# Designing a minibinder against an HTH hxlR-type protein

The target is an HTH hxlR-type domain-containing protein from Actinomycetes.

Target sequence: MASRGPLDPRCGIARSLDLLGERWALLVVREALLGHTRFSQFRARLGLSPDVLTARLDSLVAAGVLERSTYREDGARERVEYLLTDAGRNLAPVLAALAVWGDEHDPHPDGAARRFSVAASGEPVRVAFVTGDGHVVEPADVEMVPRAGD

Starting binder: GKYEIYLKADLDSKDGNDIKELEKKFKDVIKRVKEEGIDNVKVEVIAKIPKEKKDELEDLMYEFIYWAHQLKKELGELNGKLEAKLTFKEN

Predicted starting complex, target first:
Amino acid sequence: MASRGPLDPRCGIARSLDLLGERWALLVVREALLGHTRFSQFRARLGLSPDVLTARLDSLVAAGVLERSTYREDGARERVEYLLTDAGRNLAPVLAALAVWGDEHDPHPDGAARRFSVAASGEPVRVAFVTGDGHVVEPADVEMVPRAGD
Amino acid sequence: GKYEIYLKADLDSKDGNDIKELEKKFKDVIKRVKEEGIDNVKVEVIAKIPKEKKDELEDLMYEFIYWAHQLKKELGELNGKLEAKLTFKEN
Repeated sequence: MASRGPLDPRCGIARSLDLLGERWALLVVREALLGHTRFSQFRARLGLSPDVLTARLDSLVAAGVLERSTYREDGARERVEYLLTDAGRNLAPVLAALAVWGDEHDPHPDGAARRFSVAASGEPVRVAFVTGDGHVVEPADVEMVPRAGD
Repeated sequence: GKYEIYLKADLDSKDGNDIKELEKKFKDVIKRVKEEGIDNVKVEVIAKIPKEKKDELEDLMYEFIYWAHQLKKELGELNGKLEAKLTFKEN
């Protein structure tokens, strides 16, 4: 049952790509992680046409990565925001890994553009493989294996 | 017989409810499209927002695009057509 052809429907990577596999999808999530919530902020940051950005935001809402919220602050006009869900915030390690890989294999002459930190303290963090008892493992010592017998 | 809807809406930004009003009007049209099998929709929205309030103009324009996108998706399931126009008007 494990392999019936080129695509395994159980593959989490493949299913994630069905939701996130367009370049703009993860870049919108990056902007949301930076605290941007309004359409105009995303557009200014990414330079997308309104139609393209609308479609990306709608897809991320449909995937449960973002949610739309309409609210009014004290005495102000109505405002629409696109907020990260818990599922969306859980993409932070994915984006961090992509950024590290990109910085390593296609470095920019001005260095890395982003870093990740603990929100409360500002302490820098990195993405790592960690065993069940808390040991950090280097990527060269990690292997991906089929999940046999499932 | 044709299965058409023509929505005309005048929005005024003075009370700050123009986004909510826009949402309500589009939701009503989407509901009718679903329930009645409408396959042609024309939407005209005229919004009274002073030119100097650029952020409000942009917010409403982007919200209009969002709801036109939702309506287009609904009509696409019926092979329908959407004509949508937003006009800004000084008062």

However plausible they look, all structures and binding effects here are predictions, not measurements.

## The second helix and the target surface beneath it

The first variant is E56P/D59E/Q70E. In the binder's second helix, E56 rests against target R77, D59 forms a salt bridge with that arginine, and Q70 hydrogen-bonds to target D58. It scores far below the starting design, with no reliable bound structure. Proline may distort the helix, and E70 would bring negative charge toward an aspartate.

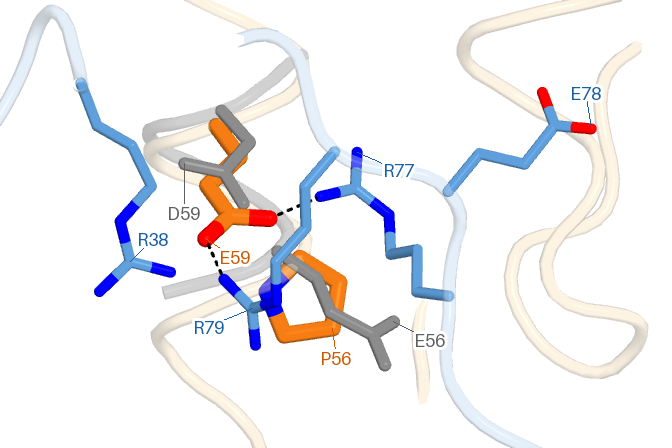
D59E and E56P near target R38, R77, E78 and R79, with old side chains gray, new ones orange and target residues blue. Each close-up shows one of several predicted models, with close polar atoms joined by dashes; a bond that most other predictions lack is treated as absent in the text.

In K31E/L57M/I65R, only I65 has a steady role to lose, lying against target P50 and T54. The combination is computed to be unfavorable, and the starting design remains the running best. The binder's placement becomes uncertain, so contacts cannot tell us which substitution is responsible.

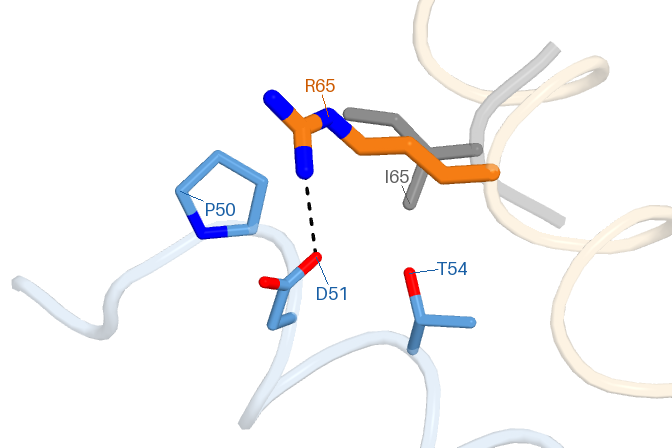
I65R beside target P50, D51 and T54.

E56D/Y62G/Y66F shortens the acid beside target R77 and alters two tyrosines. Y62 covers target F39, S40, R43 and P50, hydrogen-bonding to R43, while Y66 leans on target R68. This variant scores far above the start and becomes the running best.

D56 now forms salt bridges with target R77 and R79, F66 stays against R68, and G62 only grazes the surface. Binder D55 and E58 reach target S40, and E58 pairs with R43, although binder D59 loses its bridge to R77. Removing the bulky ring at 62 may let the helix settle with its acids nearer the arginines, but no substitution is tested alone.

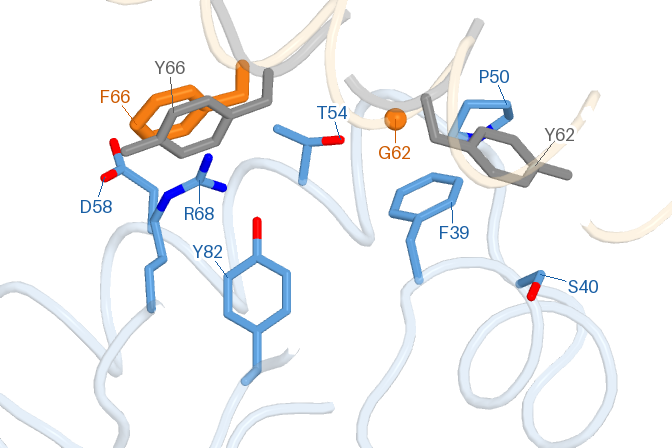
Y66F and Y62G with target F39, S40, P50, T54, D58, R68 and Y82.

## The acidic stretch and the binder's first helix

Next comes I19Y/E58Q/Q70K. First-helix I19 touches target R77, binder E58 has its salt bridge to R43, and Q70 now only brushes target D58. The result scores below the running best. Y19 spreads across target R77, E78 and V80, but Q58 offers R43 just a neutral hydrogen bond, and K70 remains marginal. The lost charge pair may outweigh the extra packing.

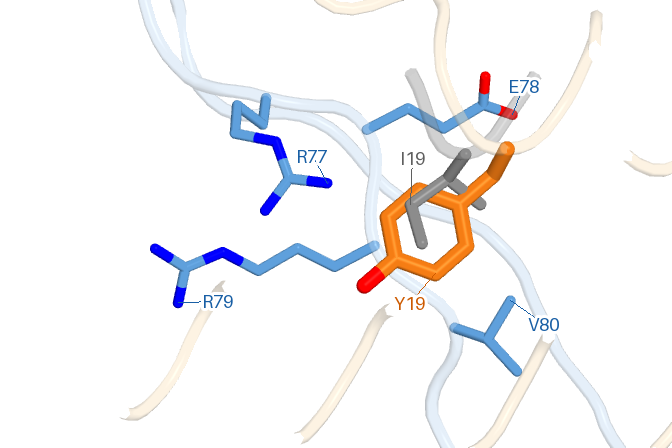
I19Y beside target R77, E78, R79 and V80.

D55H/L60K/E63D replaces binder D55, which sits on target S40; L60, at the fringe of R77; and E63, which pairs with R68 and touches V80. It is computed to be strongly unfavorable, and no dependable complex emerges. Lysine near an arginine invites repulsion, and aspartate may be too short to reach R68.

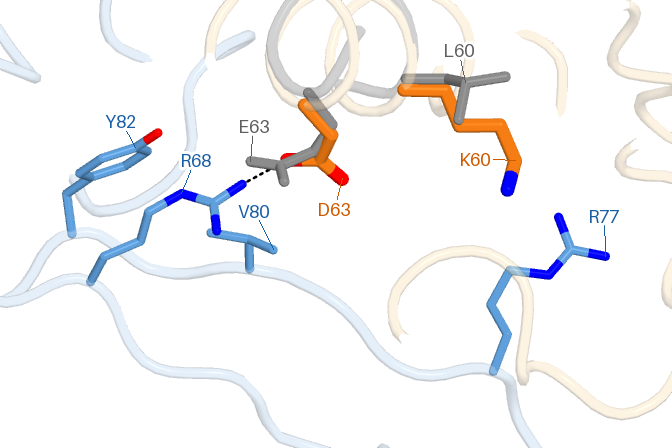
E63D and L60K near target R68, R77, V80 and Y82.

D18Y/E58N/D59N removes three binder acids. D18 pairs with target R77 and E58 with R43, while D59 now bridges R38 and R79 and hydrogen-bonds to both the backbone and side chain of S40. The variant scores far below the running best and has no well-defined docking. Asparagine can still hydrogen-bond, but it cannot balance the charge of this arginine-rich surface, which is the likely problem.

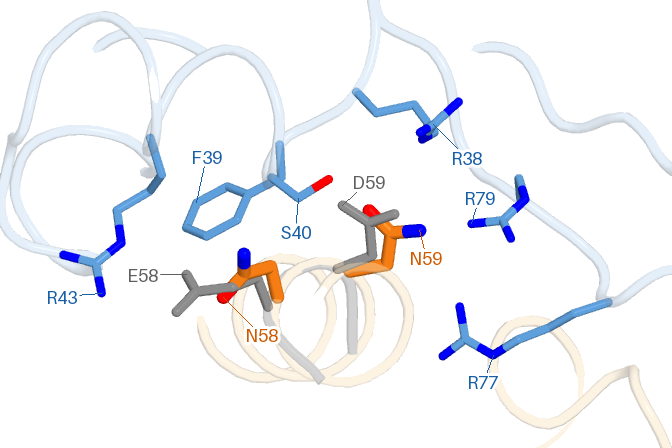
D59N and E58N, laid onto the earlier design's pose, near target R38, S40, R43 and R79.

With D15E/E58Y/K73E, the substitutions fall on loop residue D15, which has a backbone hydrogen bond to target R72; on E58, the partner of target R43; and on K73, which currently has no steady contact. This set is computed to be unfavorable. E15 hardly meets R72, E73 finds no partner, and Y58 lies against target S40 and R43 with no salt bridge. An aromatic ring seems a poor replacement for the charge.

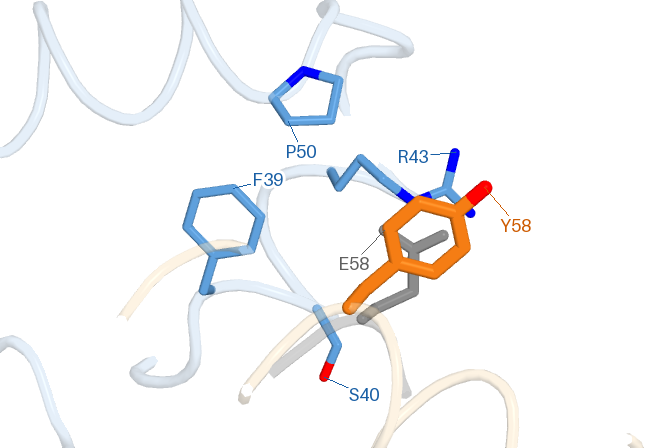
E58Y with target F39, S40, R43 and P50.

D56N/F66Y/Q70A neutralizes the binder acid bridging target R77 and R79, restores the hydroxyl on the ring against R68, and trims the glutamine skimming target D58. It scores below the running best. N56 still touches R77 but loses the salt bridges and backbone hydrogen bond. Y66 adds contact with target D58, while A70 has no lasting partner. Because asparagine and aspartate are nearly the same shape, the missing charge is a reasonable suspect.

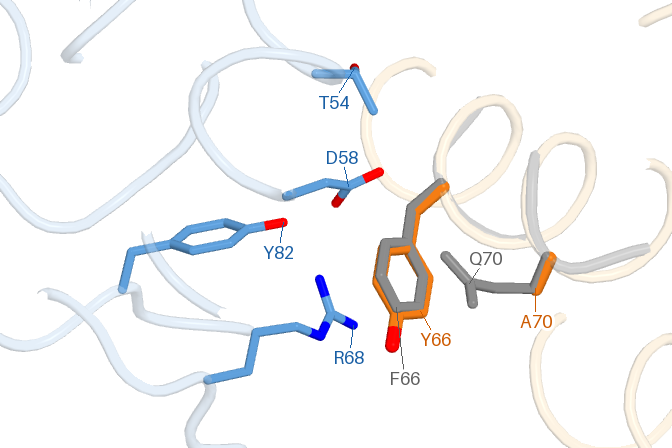
F66Y and Q70A near target T54, D58, R68 and Y82.

## Along the second helix, from target R38 to D58

In D55E/L60T/I65K, binder D55 starts against target S40, L60 at the edge of R77, and I65 on P50 and T54. The substitutions are computed to be favorable, and all three carry forward into the new running best.

The longer E55 reaches a salt bridge with target R38, and T60 hydrogen-bonds to R77. K65 keeps the old packing, as its long hydrocarbon stem allows, and adds a salt bridge to target D51. Binder H69 and Q70 also gain contacts with target D58. Each new side chain finds a polar partner, so the credit may be shared. Positive charge at 65 is no guarantee, however, given the earlier variant containing I65R.

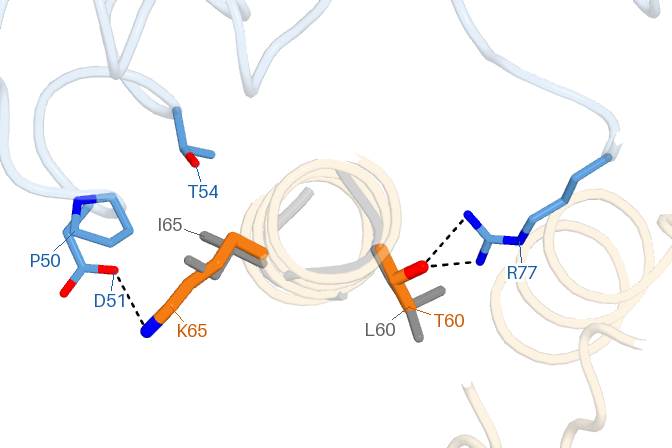
I65K and L60T with target P50, D51, T54 and R77.

D15E/I49T/K73R alters the loop aspartate at target R72, a strand isoleucine just within reach of R77, and K73, now paired with target D58. These fairly conservative substitutions score below the running best. R73 preserves the salt bridge, but T49 has no steady contact and E15 again loses the backbone hydrogen bond to R72. That loosened loop contact could explain the drop.

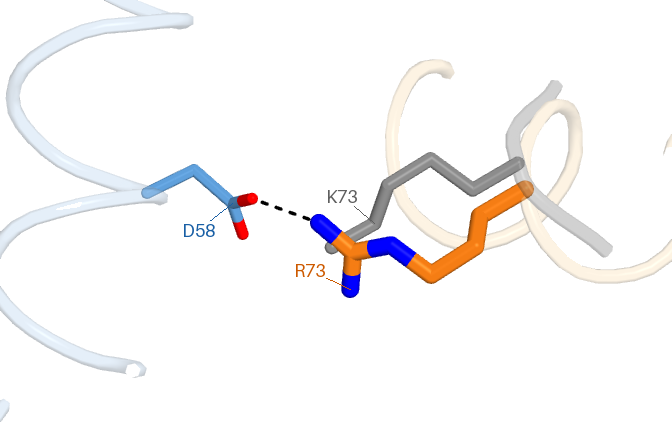
K73R beside target D58.

I19T/E55S/D59Q takes away the isoleucine on target R77, the glutamate paired with R38, and the aspartate linking R38, S40 and R79. The variant is computed to be highly unfavorable, leaving the binder's position unresolved. Target R38 would lose its acidic partners, which probably matters, though the smaller side chain at 19 may contribute.

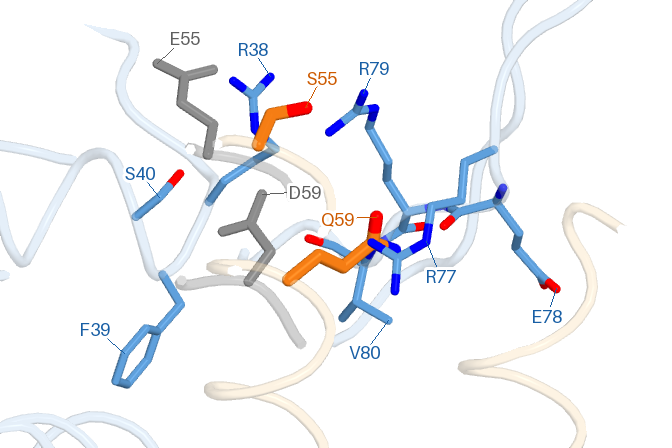
D59Q and E55S, laid onto the earlier design's pose, near target R38, S40, R77 and R79.

E58M/Q70N/K73R changes binder E58, which pairs with target R43, along with Q70 and K73, which both engage target D58. It scores below the running best. N70 and R73 keep their predecessors' interactions, while M58 nestles against target F39, S40 and R43 without a charge. Contacts also shift elsewhere, with binder E23 taking over from E63 at target R68. Hydrophobic packing at 58 apparently does not make up for the salt bridge.

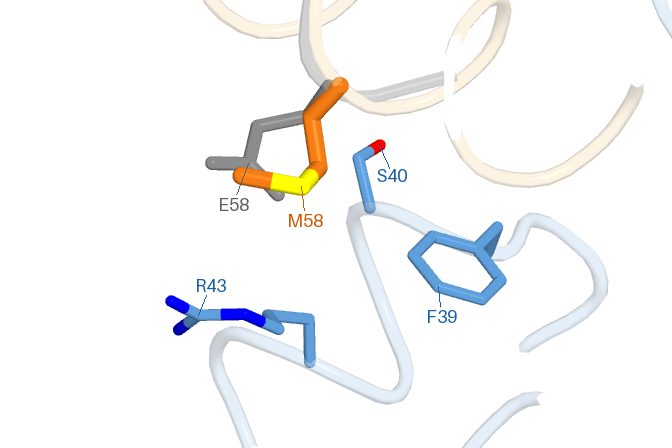
E58M with target F39, S40 and R43.

For I49D/D59T/Q70R, the outgoing residues are I49 at the margin of target R77, D59 amid R38, S40 and R79, and Q70 with its hydrogen bond to target D58. This scores far below the running best, and no trustworthy binding mode is found. Threonine lacks aspartate's charge and is less comfortable in a helix, so position 59 is the likeliest cause.

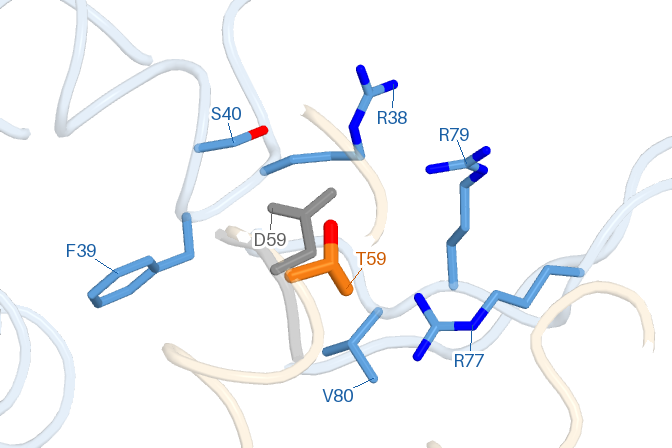
D59T, laid onto the earlier design's pose, near target R38, S40, R77 and R79.

I49T/E58Q/Q70R revisits that peripheral isoleucine and that glutamine, along with the glutamate paired with target R43. It is computed to be unfavorable. R70 makes a salt bridge to target D58, but Q58 keeps only a hydrogen bond to R43, and both T49 and binder I19 lose touch with R77. A charge pair gained at 70 does not seem to repay these losses. Since R70 docks here, it is a less likely explanation for the previous variant's uncertain placement.

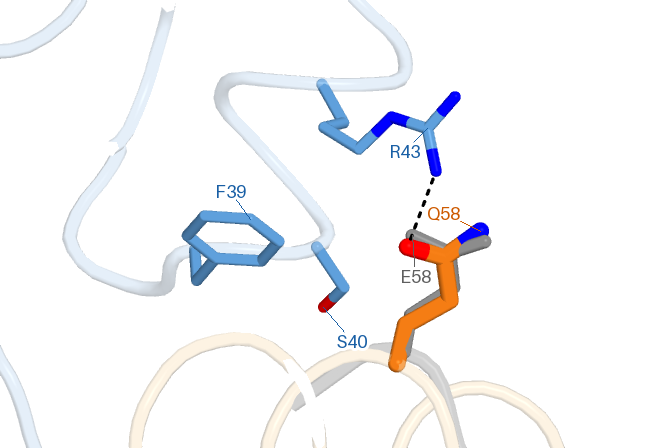
E58Q beside target F39, S40 and R43.

## The middle of the second helix

D59Q/T60Y/G62W replaces the aspartate between target R38 and R79, the threonine hydrogen-bonded to R77, and the glycine lightly touching F39. The variant scores far below the running best, with no credible docked structure. Large rings could crowd the surface, but every earlier variant lacking D59 also lost its defined placement, so they need not be the cause.

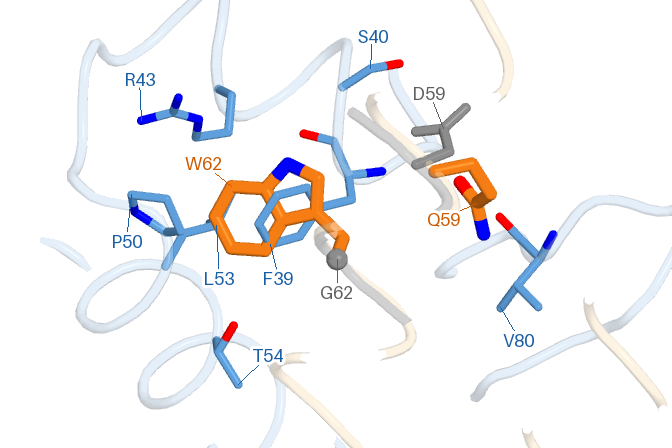
D59Q and G62W, laid onto the earlier design's pose, near target F39, S40, R43 and P50.

T60G/E63L/K73M strips out the binder's hydrogen bond from T60 to target R77 and its salt bridges from E63 to R68 and from K73 to target D58. The set is computed to be strongly unfavorable, and the complex is poorly determined. Losing polar partners along the helix is a plausible reason, and glycine may also make it floppier.

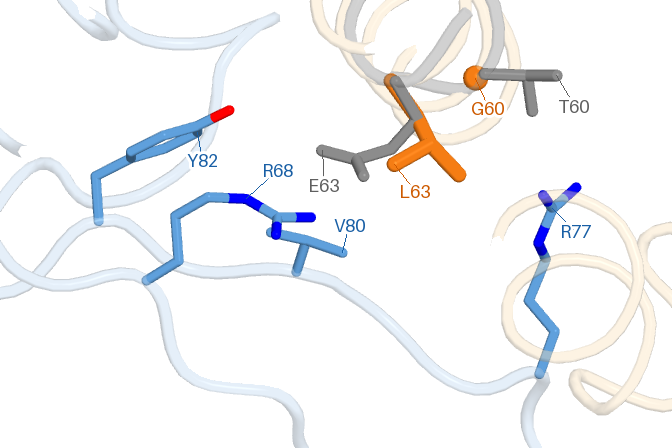
E63L and T60G near target R68, R77, V80 and Y82.

D15N/M61F/G62N changes the loop residue at target R72, the methionine resting on P50, and the glycine beside F39. It scores far below the running best, and the binder has no convincing placement. Extra bulk at 61 and 62 may hold the helix off the surface, though there are no contacts to confirm this.

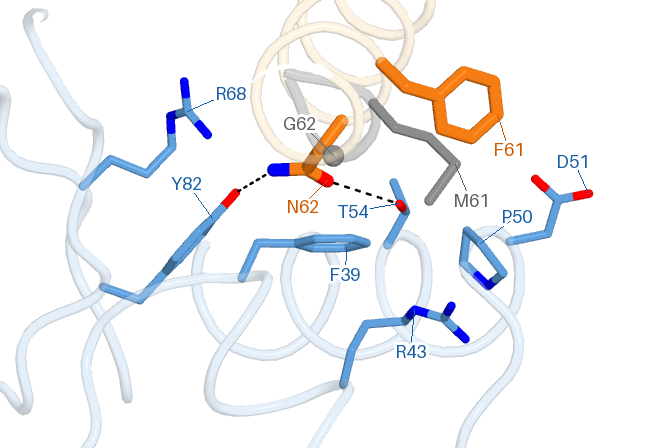
G62N and M61F near target F39, R43, P50 and T54.

## What the target wants

The best design overall carries D55E/E56D/L60T/Y62G/I65K/Y66F. It scores far above the start and has a confidently predicted interface.

Final binder: GKYEIYLKADLDSKDGNDIKELEKKFKDVIKRVKEEGIDNVKVEVIAKIPKEKKEDLEDTMGEFKFWAHQLKKELGELNGKLEAKLTFKEN

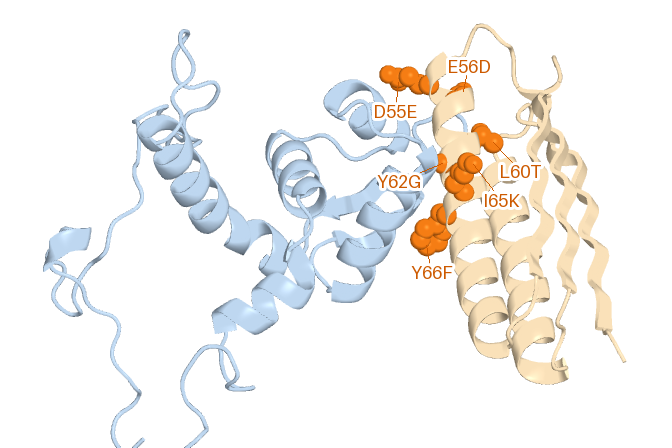
The final complex, with the target pale blue, the binder pale orange and side chains that differ from the start as orange spheres.

The predictions favor an acidic second helix facing the target's arginines: binder E55 for R38, D56 for R77 and R79, E58 for R43, D59 for R38, S40 and R79, and E63 for R68. Length seems to matter as well as charge, since variants with glutamate at 59 or aspartate at 63 score far lower.

Around these acids, they favor a small polar residue at 60, methionine at 61 on target P50, glycine at 62, and phenylalanine at 66 against target R68. Farther along, the target turns acidic, suiting binder K65 at D51 and binder H69, Q70 and K73 at target D58. Binder residues 15 to 20 hold the target's loop at R72, R77 and E78, with aspartate preferred at 15.

The predictions argue against neutralizing the acids, especially at 58 and 59, against adding bulk at 62, and against trading salt bridges for hydrophobic packing. Because substitutions always come in groups, these recurring patterns are firmer than any claim about a single one.